# Mutating a nanobody against an S4 domain-containing protein

The target is an RNA-binding S4 domain-containing protein from Alphaproteobacteria.

Target sequence: MRVDRLLVCLRFARTRSAALSLIETRALRRNRKHVLRGSEQVRIGDVLTIAMGQQVRVIELLSLPERRGPPVEARSHYREVDGSGLDPKGQNTIGASPPVPGVLSGDSEDRF

Starting nanobody, numbered sequentially along the chain: EVQLVESGGGLVQPGGSLRLSCAASGGDASFSAVGWFRQAPGKEREFVAAIDTDEGSIAYADSVKGRFTISADNSKNTAYLQMNSLKPEDTAVYYCAKYGGGGLGDWGQGTLVTVSS

Predicted structure:
């Protein structure tokens, strides 16, 4: 499934243009790598890091949506990942470290 | 920590009905949103229905719309799935899940529904 469509279906973006804007501004990572194209394919189990203003959200895909449904349906396709997906102690933990408050992006190490 | 227990599964003939229950206990057992999912053997888990009582919104998968009804009783921390006009393709393990943190949270263990003559 295309990541730009995914962002719309999960209601992280209202329109495809808004989804592409998130991608173009490097606001989106998949499995710790920046997403560069809206056509990038996503799979169940992928971890997405989404910078939204001053907040960063880290989600794990549990299923792929077929449509942009109501908010309660959109939320059924992912879980929020708290803490770090790179936690050396939690071998099965998925996700990334919490973001630095007030920093959007620009750090090559990027703590998303 | 929240524990979710599904019940009400069983064997039923095509055209029959079952009502599934999902009871939450422990931790933050209150519901604002709950969903039902199912997984047939060899298939991926699929969305069935969800309700958000704070927003007053309900969603159904197209495959169950008009046959299944989701409801919740927040005073009992329990959600229900009324399944009518059951078909063999509805055979699956049914799971409830509480939503949390803006997404899907804790899961139940599942209850088996078998629709067969």
């Amino acid at each position: 499934m295309r990541v730009d469509r995914l962002l719309v279906c999960l209601r992280f973006a209202r329109t495809r243009s808004a989804a592409l804007s998130l991608i173009e501004t490097r606001a989106l990572r998949r499995n710790r790598k920046h997403v560069l194209r809206g056509s990038e394919q996503v799979r169940i189990g992928d971890v997405l890091t989404i910078a939204m203003g001053q907040q960063v959200r880290v989600i794990e895909l549990l299923s792929l949506p077929e449509r942009r449904g109501p908010p309660v349906e959109a939320r059924s396709h992912y879980r929020e990942v708290d803490g770090s997906g790179l936690d050396p102690k939690g071998q099965n933990t998925i996700g990334a470290s919490p973001p630095v408050p007030g920093v959007l992006s620009g750090d090559s190490e990027d703590r998303f | 920590e929240v524990q979710l227990v599904e019940s009400g599964g069983g064997l039923v003939q095509p055209g029959g009905s079952l009502r599934l229950s999902c009871a939450a206990s422990g931790g933050d057992a209150s519901f604002s949103a709950v969903g039902w999912f199912r997984q047939a053997p060899g298939k991926e888990r699929e969305f069935v229905a969800a309700i958000d009582t704070d927003e007053g919104s309900i969603a159904y998968a197209d495959s169950v719309k008009g046959r299944f009804t989701i409801s919740a009783d927040n005073s009992k921390n329990t959600a229900y799935l009324q399944m009518n006009s059951l078909k063999p393709e509805d055979t699956a393990v049914y799971y409830c899940a509480k939503y949390g943190g803006g997404g899907l949270g804790d899961w139940g263990q599942g209850t088996l529904v078998t629709v067969s003559s």

All structures and outcomes described here are model predictions, and none is an experimental measurement.

## Y99H and G103N

With Y99H and G103N in CDR3, predicted binding is essentially unchanged, and the starting design remains the parent. Binder Y99 lies against target V72, R75 and S76, whereas the smaller histidine keeps only R75, and N103 merely grazes the target. The pose shifts, costing CDR3 backbone hydrogen bonds but giving binder E55 a salt bridge to R75, so losses and gains may cancel.

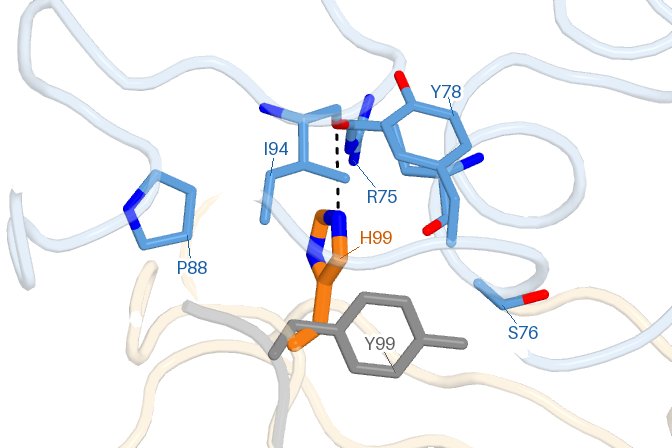
Y99H near target R75, S76 and Y78, with the old side chain in gray, the new one in orange and target residues in blue. In every panel, a dashed line is a polar contact in that particular model; the text counts only contacts that most of the models share.

## Y99I

Y99I is predicted to strengthen binding, and this variant becomes the parent. Isoleucine gives up the tyrosine's hydrogen bond to the backbone of target V72 but still packs against V72, R75 and S76. Binder G102 also trades a hydrogen bond with target Y78 for one with E80. A compact, branched hydrophobic side chain seems to suit this helical surface.

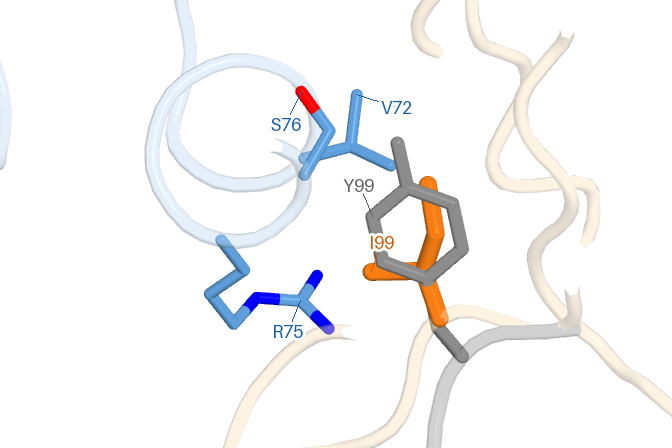
Y99I beside target V72, R75 and S76.

## S57G and I99L

The variant combining S57G in CDR2 with I99L scores below the parent and is dropped. Position 57 only brushes target V72 with either residue. Leucine at 99 keeps S76 but loses V72 and R75, making it the likelier cause, although the pair does not establish this.

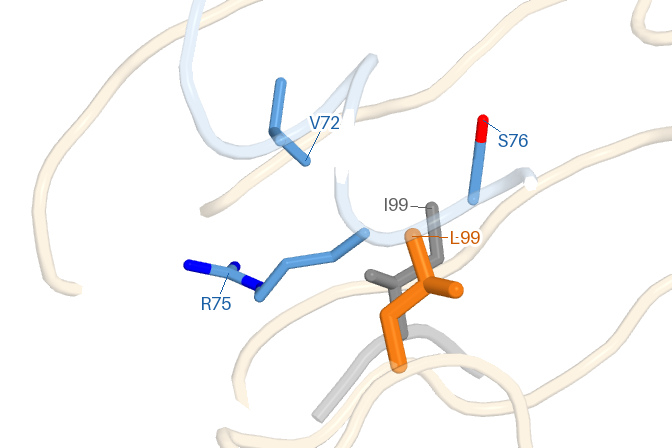
I99L with target V72, R75 and S76.

## I51L and A59N

Together, the CDR2 mutations I51L and A59N are predicted to weaken binding, so neither is kept. Position 51 remains marginal to the interface, and asparagine at 59 contacts target P70 and E73 as alanine does. However, the salt bridge from binder D52 to target R75 disappears, which may account for the decline.

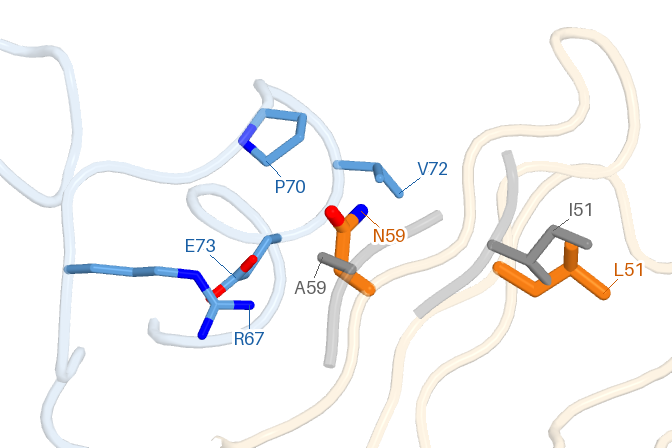
I51L and A59N with target R67, P70, V72 and E73.

## G100F and L104F

When G100F and L104F are introduced into CDR3, predicted binding is sharply reduced, and both are discarded. In the parent, binder G100 hydrogen-bonds to target R75 through its backbone, while L104 rests on L62 and pairs with the backbone of R75 and Y78. The variant cannot be placed reliably on the target. Two aromatic rings may crowd this closely fitted loop, but their effects cannot be separated.

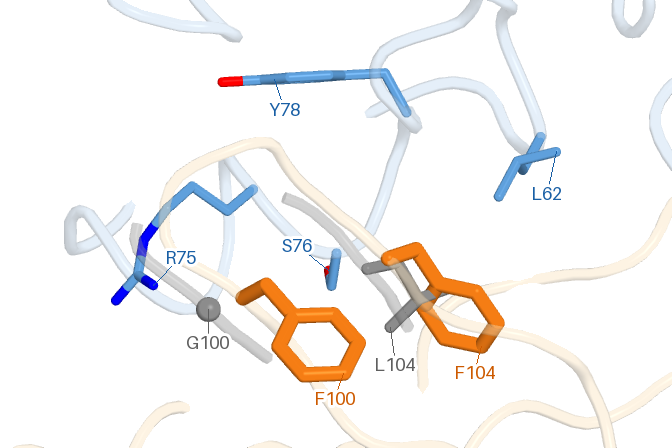
G100F and L104F with target L62, R75, S76 and Y78.

## S57G

Alone, S57G is predicted to be harmless, and the parent is retained. Neither serine nor glycine does more than skim target V72. This points to I99L as the cause of the earlier paired loss, suggesting that position 99 is sensitive to where its side chain branches.

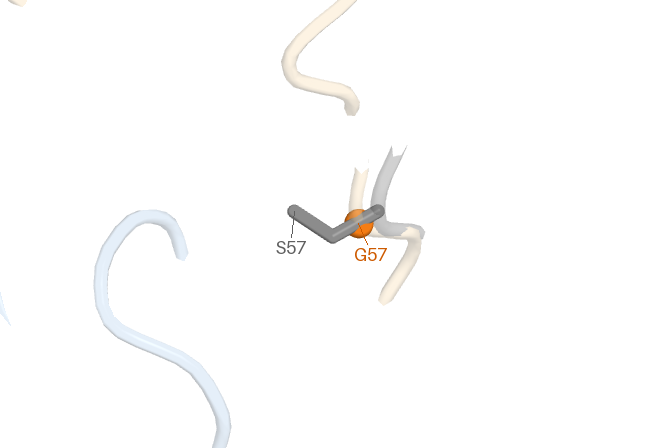
S57G, with no target residue close enough to draw.

## A59N

A59N by itself scores below the parent and is set aside. Alanine fits against target P70 and E73, while the larger, polar asparagine retains only P70. Binder D52 again loses its salt bridge to R75, and binder D62 loses a backbone hydrogen bond to E66. The extra bulk probably disturbs how this side of the nanobody sits.

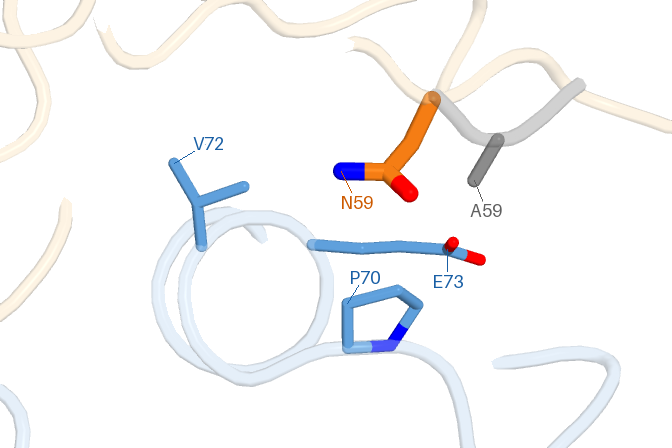
A59N beside target P70, V72 and E73.

## I58T and G102Y

Pairing I58T in CDR2 with G102Y in CDR3 is predicted to be helpful, and both are carried forward. Position 58 stays peripheral. At 102, a backbone hydrogen bond to target E80 gives way to a tyrosine lying across E80, V81 and D82. The pose shifts, and binder I99 and L104 lose some contacts. The added aromatic surface plausibly outweighs these losses, though neither mutation is tested alone.

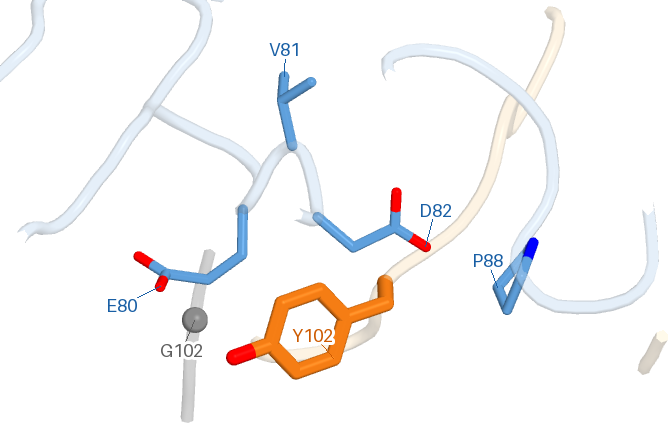
G102Y with target E80, V81, D82 and P88.

## D52I

D52I, in CDR2, is predicted to weaken binding severely and is rejected. Aspartate both packs against target V72 and forms a salt bridge with R75. Isoleucine keeps V72 and reaches the target's own L104, but cannot pair with the arginine. Binder F47, A59 and I99 also lose contact with target E73, P70 and R75, respectively. New hydrophobic contacts appear to be a poor substitute for the charge pair.

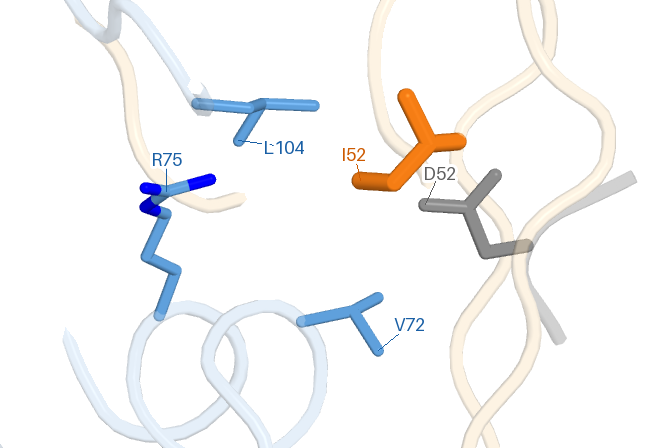
D52I with target V72, R75 and L104.

## G101K and G105S

With G101K and G105S in CDR3, predicted binding is improved, giving a new parent. Neither side chain explains this directly, since K101 only grazes target R75 and S105 makes no lasting contact. The pose shifts, however, restoring binder I99 against target V72, binder L104 against L62, and the backbone hydrogen bond from G100 to R75. Replacing flexible glycines may favor a better-fitting loop conformation.

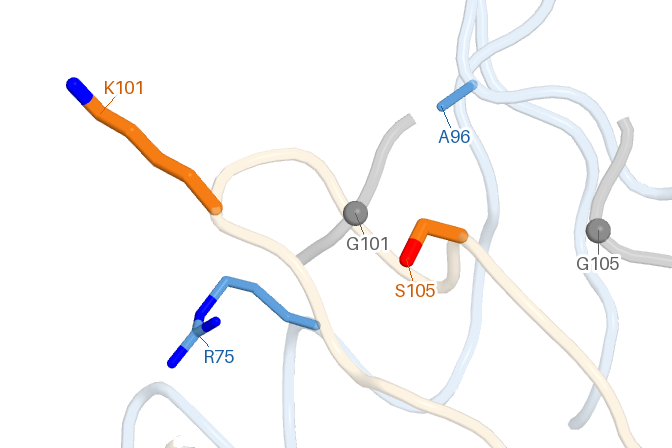
G101K and G105S with target R75 and A96.

## A59G

A59G is predicted to be harmful, so alanine stays. Without the methyl group, position 59 hardly reaches target P70 and E73, and the pose moves. Taken with the asparagine result, this suggests a small space that alanine fills well.

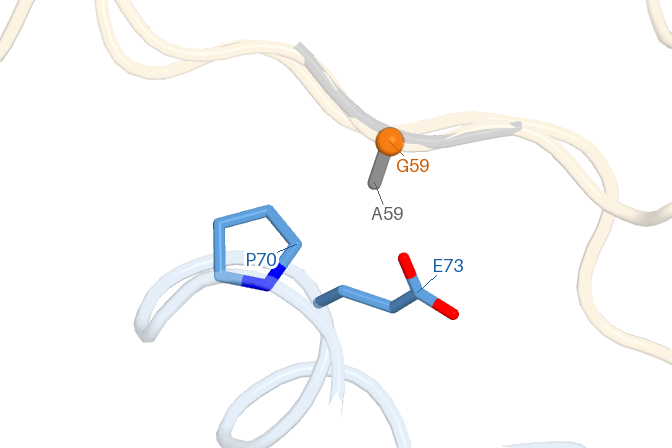
A59G near target P70 and E73.

## G100A and S105L

The CDR3 pair G100A and S105L scores below the parent and is not adopted. A100 preserves the backbone hydrogen bond to target R75, and L105 finds no stable partner. In the shifted pose, binder L104 regains a backbone bond to R75, but framework R45 and D62 lose contacts with target L62 and E66, respectively. The cost may be indirect and cannot be assigned to either mutation.

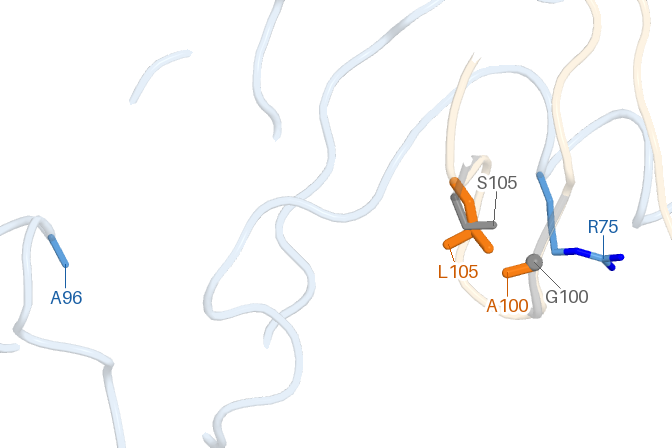
G100A and S105L with target R75 and A96.

## L104V

Shortening a CDR3 side chain through L104V is predicted to strengthen binding, and the variant takes over as parent. Valine, like leucine, packs against target L62 and S76 and hydrogen-bonds backbone to backbone with Y78. The contacts therefore do not explain the gain, although valine's preference for an extended backbone could suit pairing with this target strand.

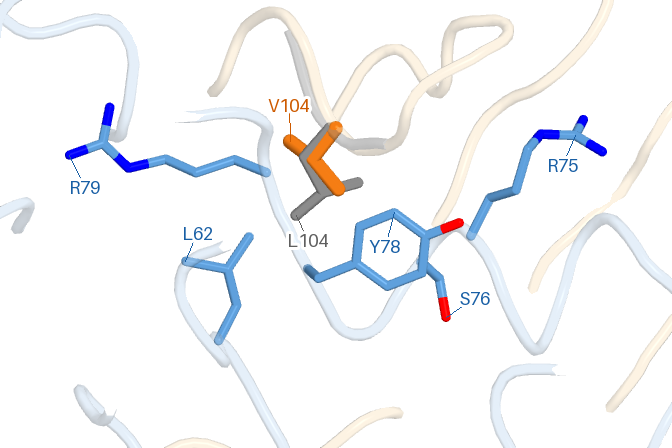
L104V with target L62, R75, S76, Y78 and R79.

## S30N

S30N leaves predicted binding unchanged and is not taken up. This CDR1 position has no persistent contact with the target as either serine or asparagine, so a swap between small polar residues has little to act on.

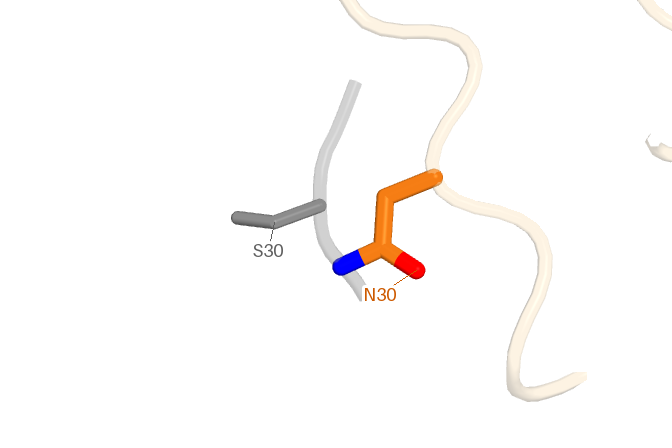
S30N, with no target residue within drawing range.

## G103I and D106Y

Combining G103I and D106Y in CDR3 yields a variant that scores far below the parent, and it is abandoned. I103 only skims target E80, and Y106 loses the aspartate's faint contact with K89. Binder I99 also comes away from V72, and G100 loses its hydrogen bond to R75. One or both bulky residues may distort the loop.

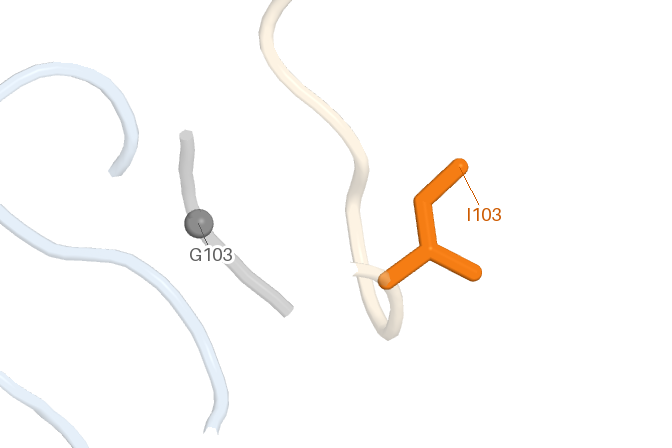
G103I, with no target residue near enough to be shown.

## G103D

For G103D, predicted binding is reduced, and the parent keeps its glycine. Glycine scarcely meets the target, whereas aspartate packs against Y78, R79 and E80 and hydrogen-bonds to the E80 backbone. Binder Y102 gains a backbone bond to Y78 but loses its packing on E80. That loss, or the placement of a negative charge beside E80, may outweigh the added contacts.

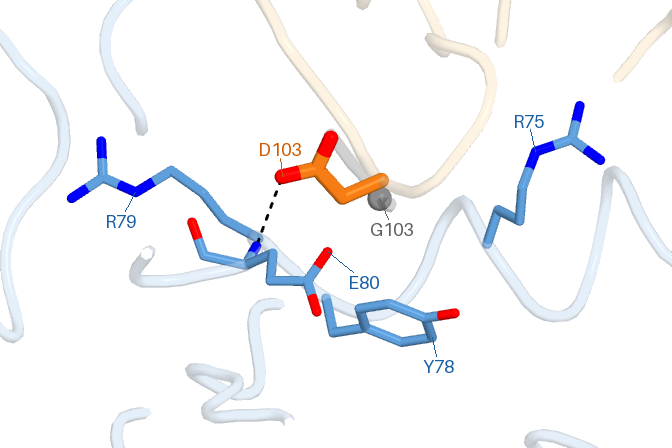
G103D with target R75, Y78, R79 and E80.

## D54Y

D54Y is predicted to be harmless but brings no gain, so the parent stands. Neither aspartate nor tyrosine at this CDR2 position engages the target steadily, which probably explains why so large a chemical change is tolerated.

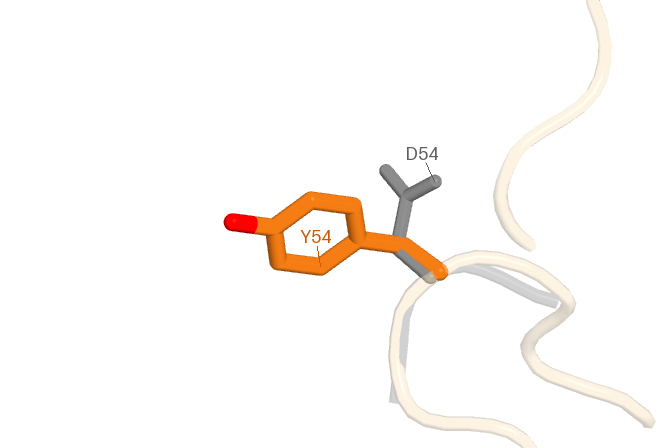
D54Y, with no target residue close enough to appear.

## The resulting design

The best design carries I58T, Y99I, G101K, G102Y, L104V and G105S. It scores far above the starting nanobody, and its interface is predicted with confidence.

Final sequence: EVQLVESGGGLVQPGGSLRLSCAASGGDASFSAVGWFRQAPGKEREFVAAIDTDEGSTAYADSVKGRFTISADNSKNTAYLQMNSLKPEDTAVYYCAKIGKYGVSDWGQGTLVTVSS

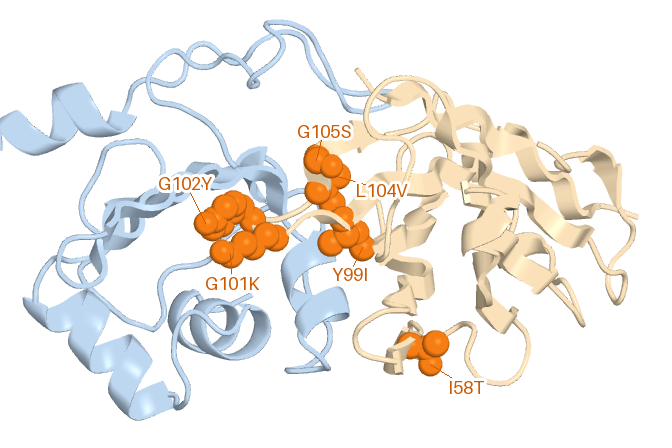
The whole final complex, with the target in pale blue, the binder in pale orange and side chains that differ from the start as orange spheres.

## What the target wants from a binder

The predictions favor close packing around the target helix spanning P71 to H77. Binder I99 covers V72, R75 and S76, where isoleucine does better than tyrosine and apparently leucine. Position 59 favors alanine against P70 and E73, while binder F37, F47 and A50 complete the helix contacts. Target R75 appears to need an acidic partner at binder position 52, supported by E55 and the backbone of G100.

Beside the helix, the predictions favor a compact valine at binder position 104, packing on target L62 and S76 and pairing with the Y78 backbone. Binder Y102, introduced together with T58, ends up against target R57 and E80. The framework also contributes, with W107 and R45 meeting target L62, E44 meeting I44, and Y60 and D62 meeting R67.

The predictions disfavor a hydrophobic replacement for binder D52, asparagine or glycine at 59, and aspartate at 103. Bulky pairs at 100 and 104 or at 103 and 106 fare especially poorly, and G100A with S105L is also unfavorable. The substitutions tried at 30, 54 and 57 make little predicted difference.